The target is carbon monoxide dehydrogenase from Sulfolobaceae.

Target sequence: MNEISGKEEIRDKEVAIKILGNKDNLLKCTPNVTKVEGNKFTAEMKMGPLQIELEGEIRDFQVLNNEVKNVIEVSGPGIIITINTNVKVEDKYVEWHASYDVRGPLSNAIRKTIDSKAKEVTKEIIACTLSLINVSNNS

Starting minibinder sequence: SLREKKRRAAREIRRMFNEAARKHPRFAREFRNDLRFFLRQLARLKTEESVDELLEIARETLRDMEGEAEAAEARQ

This is the structural model for those sequences.
């Protein structure tokens, strides 16, 4: 099961929604991005002996009341990764959930490494995004 | 030596992928694309250990691709 989740304290619900609702923050918090064009980006990642260029797209970005949802699709040679993220903003907390699916022949050959990397990247995006919220909440 | 190990690995990768492309001509483009990818990766490697790792990854990737090609061909 490729899912991770968490719950973090916030001071201002409306600031959190504003920060999370800006997809540029999502791109800023995506590691190893080398090029951005609108909702599309290029990233480079090292996985074992491999140095891989990946192409990504932010899809289905939605801000609905107190929820922010998005889908990021990433592809490379023999690799397709889909990351679904849902953040629910409450008065004093954000609750977040992310799931990721990794498939393709190269992905299968490096399953342990690419699954670990996908999890690491997802955690880095979330930590970065939460940091932006915390900075905005602090005077 | 690293140079000799890379030459042997390159020869093996070319052999494996070209053989697969001949066996499954409808998927030759995919096998050829991956051949180029693995040779580019090999050129960058600086240790004998990473060459061994890459060769194993190439073998496993090819095995998976051949399985997919065989499954697609069996449906006809």

All structures and effects on binding here are computed rather than measured, and rest on how a structure prediction model rates the interface.

## Mutant 1: Q41V

Q41V, in the binder's second helix, is expected to reduce affinity sharply. In the starting design, which remains the incumbent, Q41 lies against target L50 and hydrogen-bonds to the backbone of target Q51. With valine, the binder cannot be placed reliably. Valine's side chain cannot form that hydrogen bond, a likely reason for the loss.

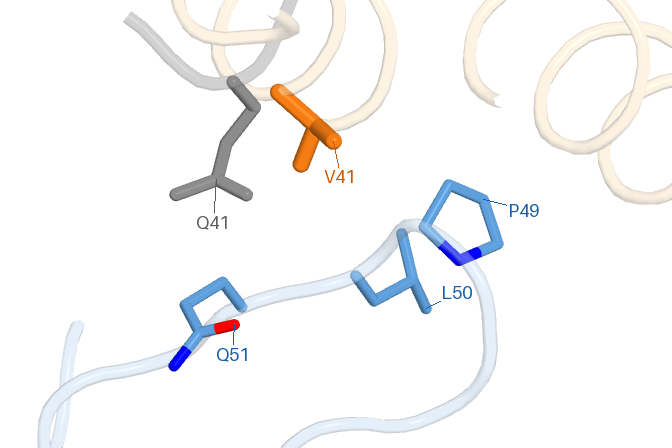
Q41V, with the old side chain in gray, the new one in orange and target P49, L50 and Q51 in blue. In every panel, a dashed line is a polar contact in that particular model; only those that persist from model to model count as bonds in the text.

## Mutant 2: S50N

Computed binding is essentially unchanged by S50N, in the binder's third helix. The serine only grazes target P49, while the longer asparagine settles against it. The closer contact brings no evident benefit, and the incumbent keeps its serine.

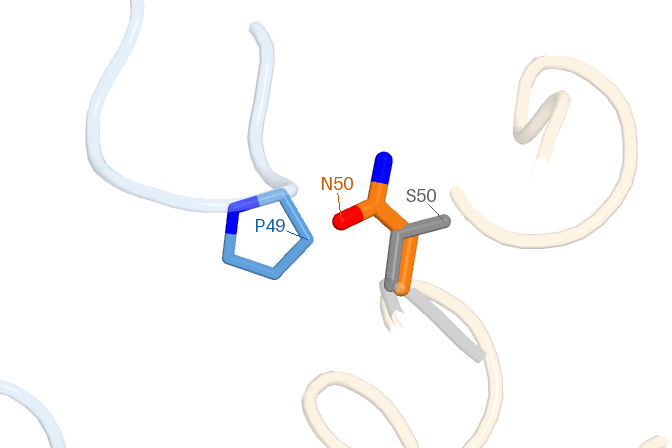
S50N on the binder, beside target P49.

## Mutant 3: F37K

F37K, in the second helix, is far inferior by the score and is discarded. The binder's phenylalanine touches target L50, P77 and L106, bridging a strand, a loop and a helix. The lysine mutant has no dependable binding mode, probably because a flexible, charged side chain cannot cover this hydrophobic patch as a broad ring does.

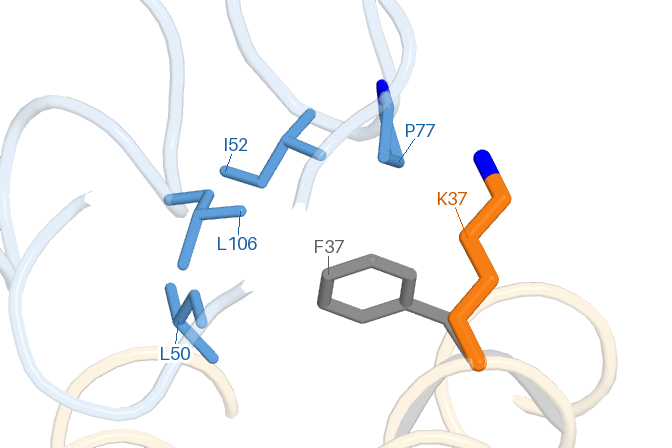
F37K laid onto the earlier design's pose, with target L50, I52, P77 and L106.

## Mutant 4: F37L

With F37L, computed binding goes down steeply. The contacts of binder F37 with target L50, P77 and L106 give way to an uncertain placement of the whole binder. Leucine is nonpolar, so hydrophobicity alone seems insufficient, and the ring's size and flat shape probably matter too. F37 stays.

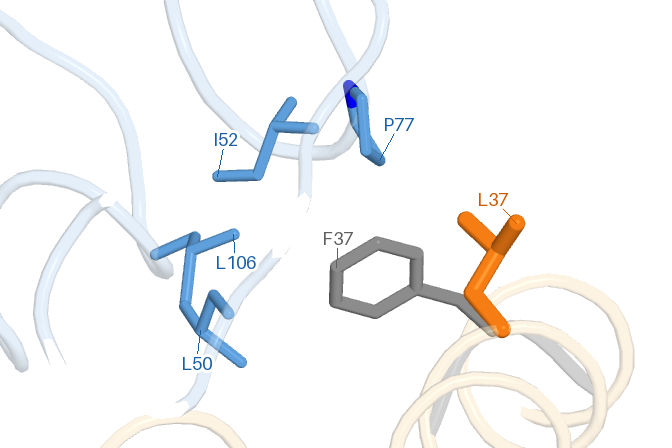
F37L superimposed on the earlier design's pose, among target L50, I52, P77 and L106.

## Mutant 5: D64T

D64T, in the third helix, is expected to enhance affinity, and this mutant becomes the incumbent. The aspartate rests on target P105 and hydrogen-bonds to target N108. Threonine keeps the proline contact, though this model shows no bond to N108. The contacts alone do not explain the gain, but an uncharged side chain with a methyl group may be a better neighbor for the nonpolar proline ring.

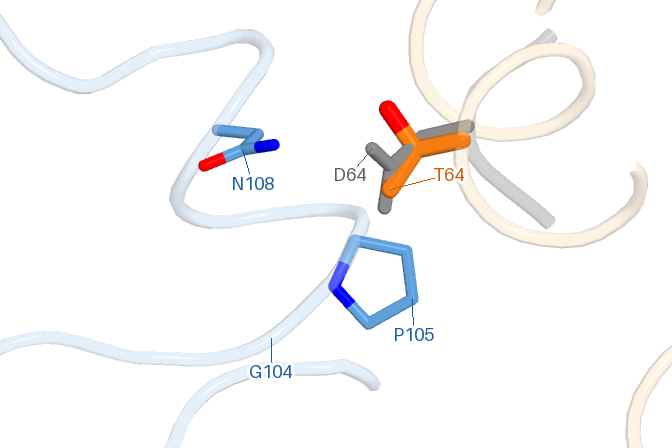
D64T near target G104, P105 and N108.

## Mutant 6: E60R

E60R, in the third helix, scores about level with the incumbent and is not adopted. The glutamate lies against target A109; arginine does the same and adds a hydrogen bond to that residue's backbone. An extra hydrogen bond need not help, perhaps because ordering a long side chain and stripping away its water offset the benefit.

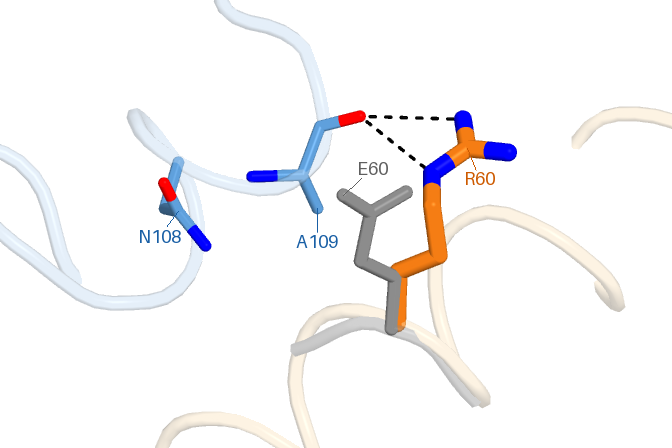
E60R alongside target N108 and A109.

## Mutant 7: E60Q

E60Q is expected to leave affinity much as it is, so binder E60 remains. Glutamine preserves the contact with target A109, while nearby binder I57 loses touch with target L50. Negative, positive and neutral side chains all fare alike at binder position 60, which suggests that charge matters little there.

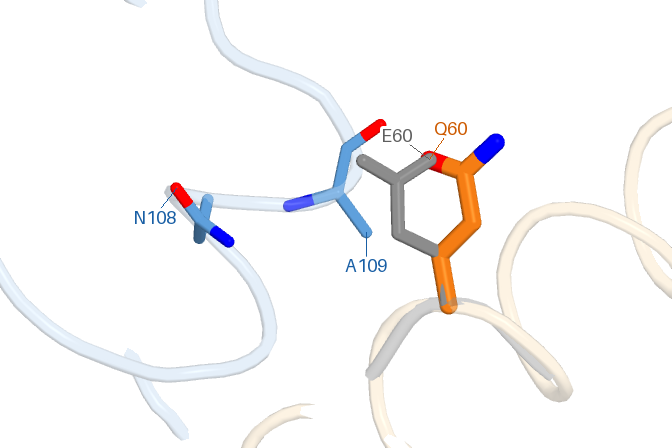
E60Q alongside target N108 and A109.

## Mutant 8: E68K

The charge reversal E68K makes no real difference to computed binding and is not carried forward. The glutamate, farther along the third helix, just brushes target P105, and lysine only skims target G104 and P105. The position appears too peripheral for its charge to count.

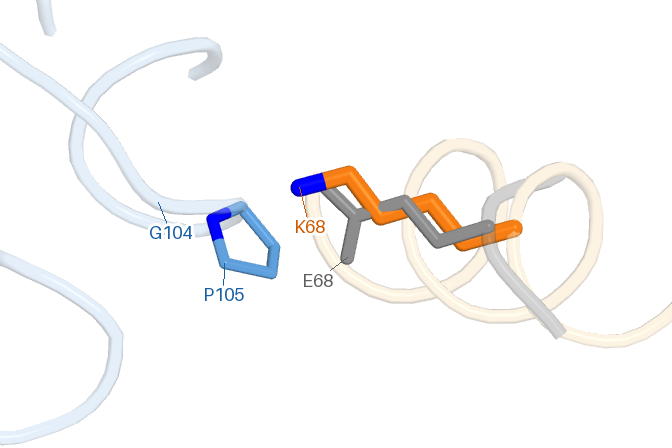
E68K with target G104 and P105.

## Mutant 9: D34R

Computed binding goes up with D34R, in the second helix, and the change joins D64T in the incumbent. The aspartate has no consistent contact with the target, whereas arginine reaches target P77, a loop residue that binder F37 also touches. The gain plausibly comes from the longer side chain extending the packed surface, as no salt bridge to the target is seen.

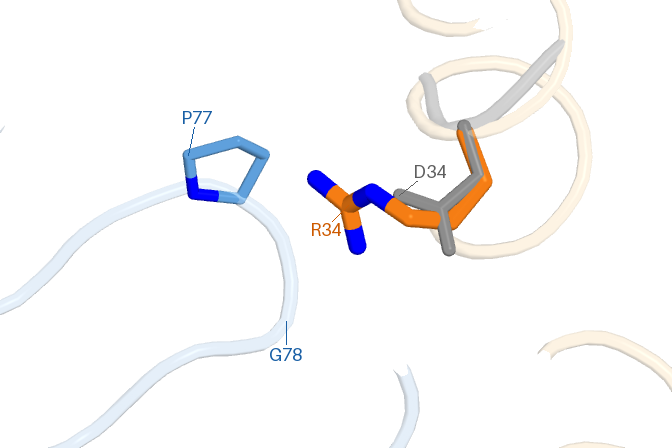
D34R next to target P77 and G78.

## Mutant 10: T61I

T61I, in the third helix, is markedly inferior by the score and is dropped. Like threonine, isoleucine sits against target P105 and L106, but its neighbors suffer: binder F37 and F38 lose target L106, and binder M65 loses target P105. The bulkier residue may act as a wedge, keeping its own contacts while holding the surrounding surfaces apart.

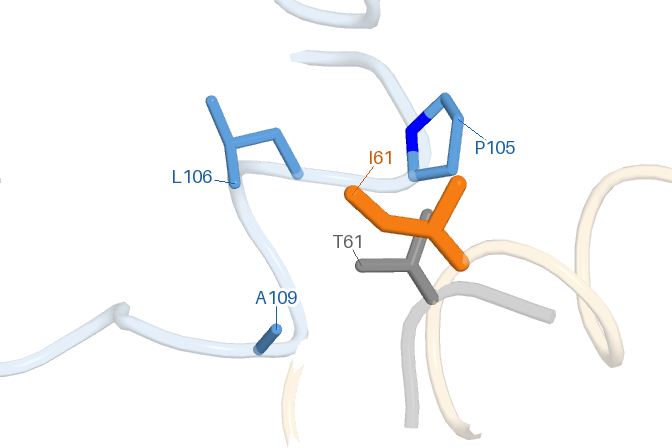
T61I facing target P105, L106 and A109.

## Mutant 11: I57Y

I57Y, in the third helix, is expected to reduce affinity greatly. The isoleucine fits against target P49 and I110, nonpolar residues from a loop and a helix. With tyrosine, no trustworthy complex emerges. Its long ring and polar hydroxyl may not fit the space between them, and the incumbent retains I57.

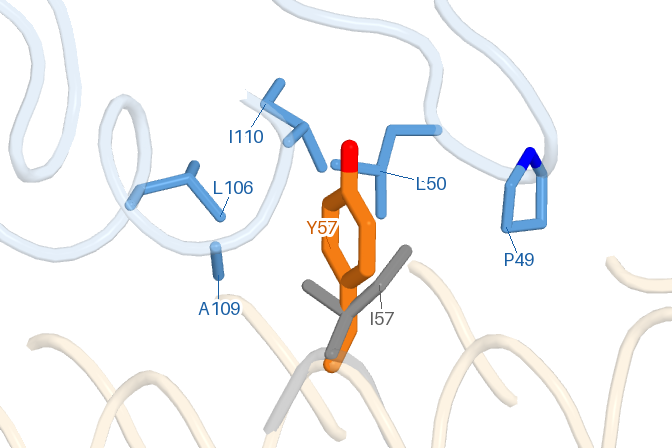
I57Y overlaid on the earlier design's pose, with target P49, L50, L106, A109 and I110.

## Mutant 12: E53I

E53I sends computed binding far down and is rejected. The glutamate, in the binder's third helix, leans on target P49, while the isoleucine mutant cannot be positioned with confidence. That contact hardly explains so large a loss. Isoleucine branches close to the backbone and might fit poorly here, even beside a nonpolar proline.

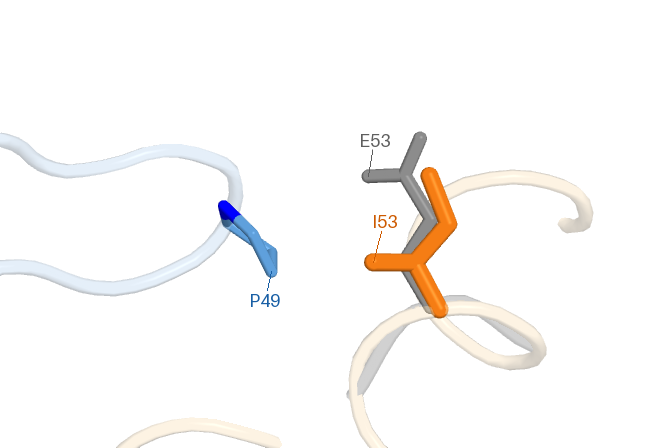
E53I placed on the earlier design's pose, beside target P49.

## Mutant 13: T64D

T64D, which restores the starting residue, is inferior by the score, so threonine stays. In the incumbent's model, binder T64 now hydrogen-bonds to target N108 as well as touching target P105, and aspartate makes the same contacts. Threonine is thus preferred both with and without binder R34, probably for its neutrality or shape, since either residue can supply the bond.

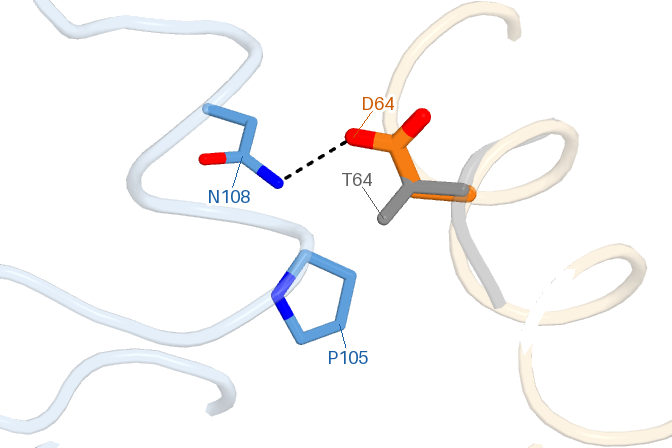
T64D near target P105 and N108.

## Mutant 14: Q41I

Computed binding falls heavily with Q41I, and the incumbent stands. Glutamine's packing against target L50 and its bond to the backbone of target Q51 are replaced by an ill-defined complex. Isoleucine offers more nonpolar surface than valine, but this apparently cannot make up for the missing amide.

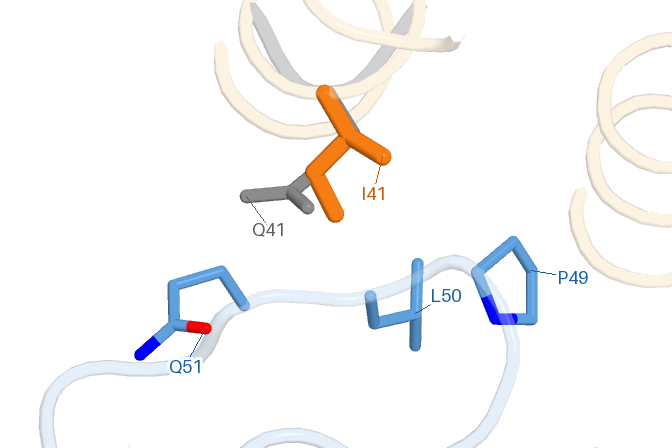
Q41I laid onto the earlier design's pose, with target P49, L50 and Q51.

## Mutant 15: L45V

L45V, in the loop between the binder's second and third helices, is about neutral by the score and is not kept. Leucine rests against target P49, which the shorter valine scarcely reaches. Since loosening this contact has little effect, it is probably a minor part of the interface.

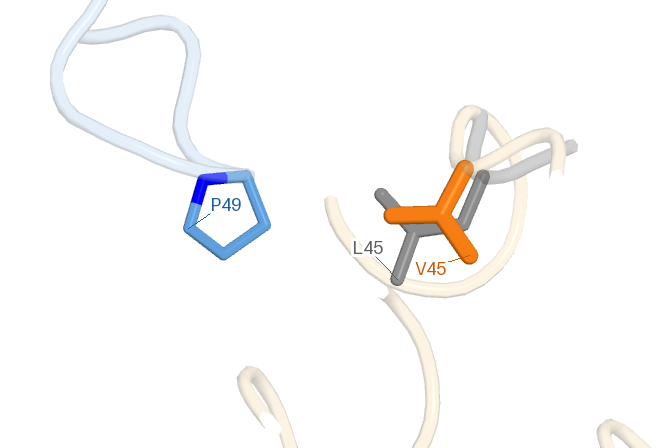
L45V beside target P49.

## Mutant 16: Q41L

Q41L is expected to reduce affinity severely, leaving the incumbent in place. Glutamine engages target L50 and the backbone of target Q51, whereas leucine, though similar in size, yields no reliable arrangement. With valine, isoleucine and leucine all faring badly, the simplest inference is that this position depends on its hydrogen bond.

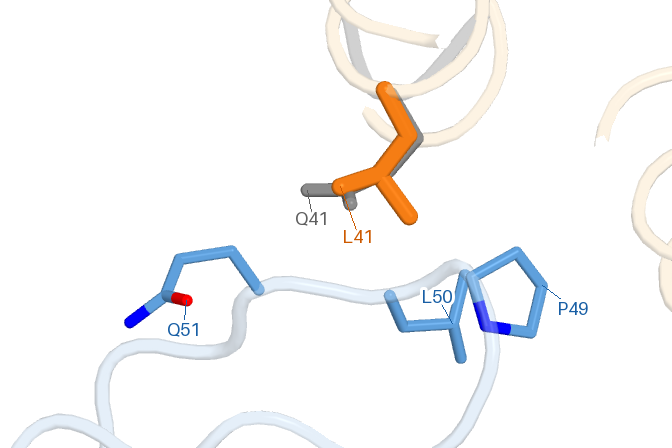
Q41L superimposed on the earlier design's pose, with target P49, L50 and Q51.

## What the target wants from a binder

The best design is mutant 9, carrying D34R/D64T. It is far superior to the start by the score, and its interface is predicted with confidence.

Final sequence: SLREKKRRAAREIRRMFNEAARKHPRFAREFRNRLRFFLRQLARLKTEESVDELLEIARETLRTMEGEAEAAEARQ

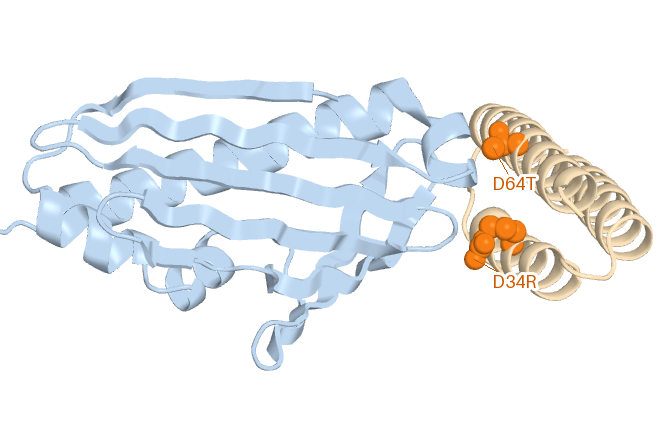
The final complex, with the target in pale blue, the binder in pale orange and the D34R/D64T side chains as orange spheres.

On the binder's second helix, the predictions favor the aromatic F37 over target L50, P77 and L106, and the amide of Q41 bonded to the backbone of target Q51. The long side chain of binder R34 extends this surface at target P77.

On the third helix, they favor keeping E53 against target P49, the aliphatic I57 against target P49 and I110, and the small T61 against target P105 and L106. Neutral threonine is preferred to aspartate at binder position 64, beside target P105 and N108.

Binder positions 45, 50, 60 and 68 tolerate the changes tried but gain nothing in computed binding. The predictions argue against replacing the ring at binder position 37 with lysine or leucine, putting aliphatic residues at 41 or isoleucine at 53, and adding bulk at 57 or 61.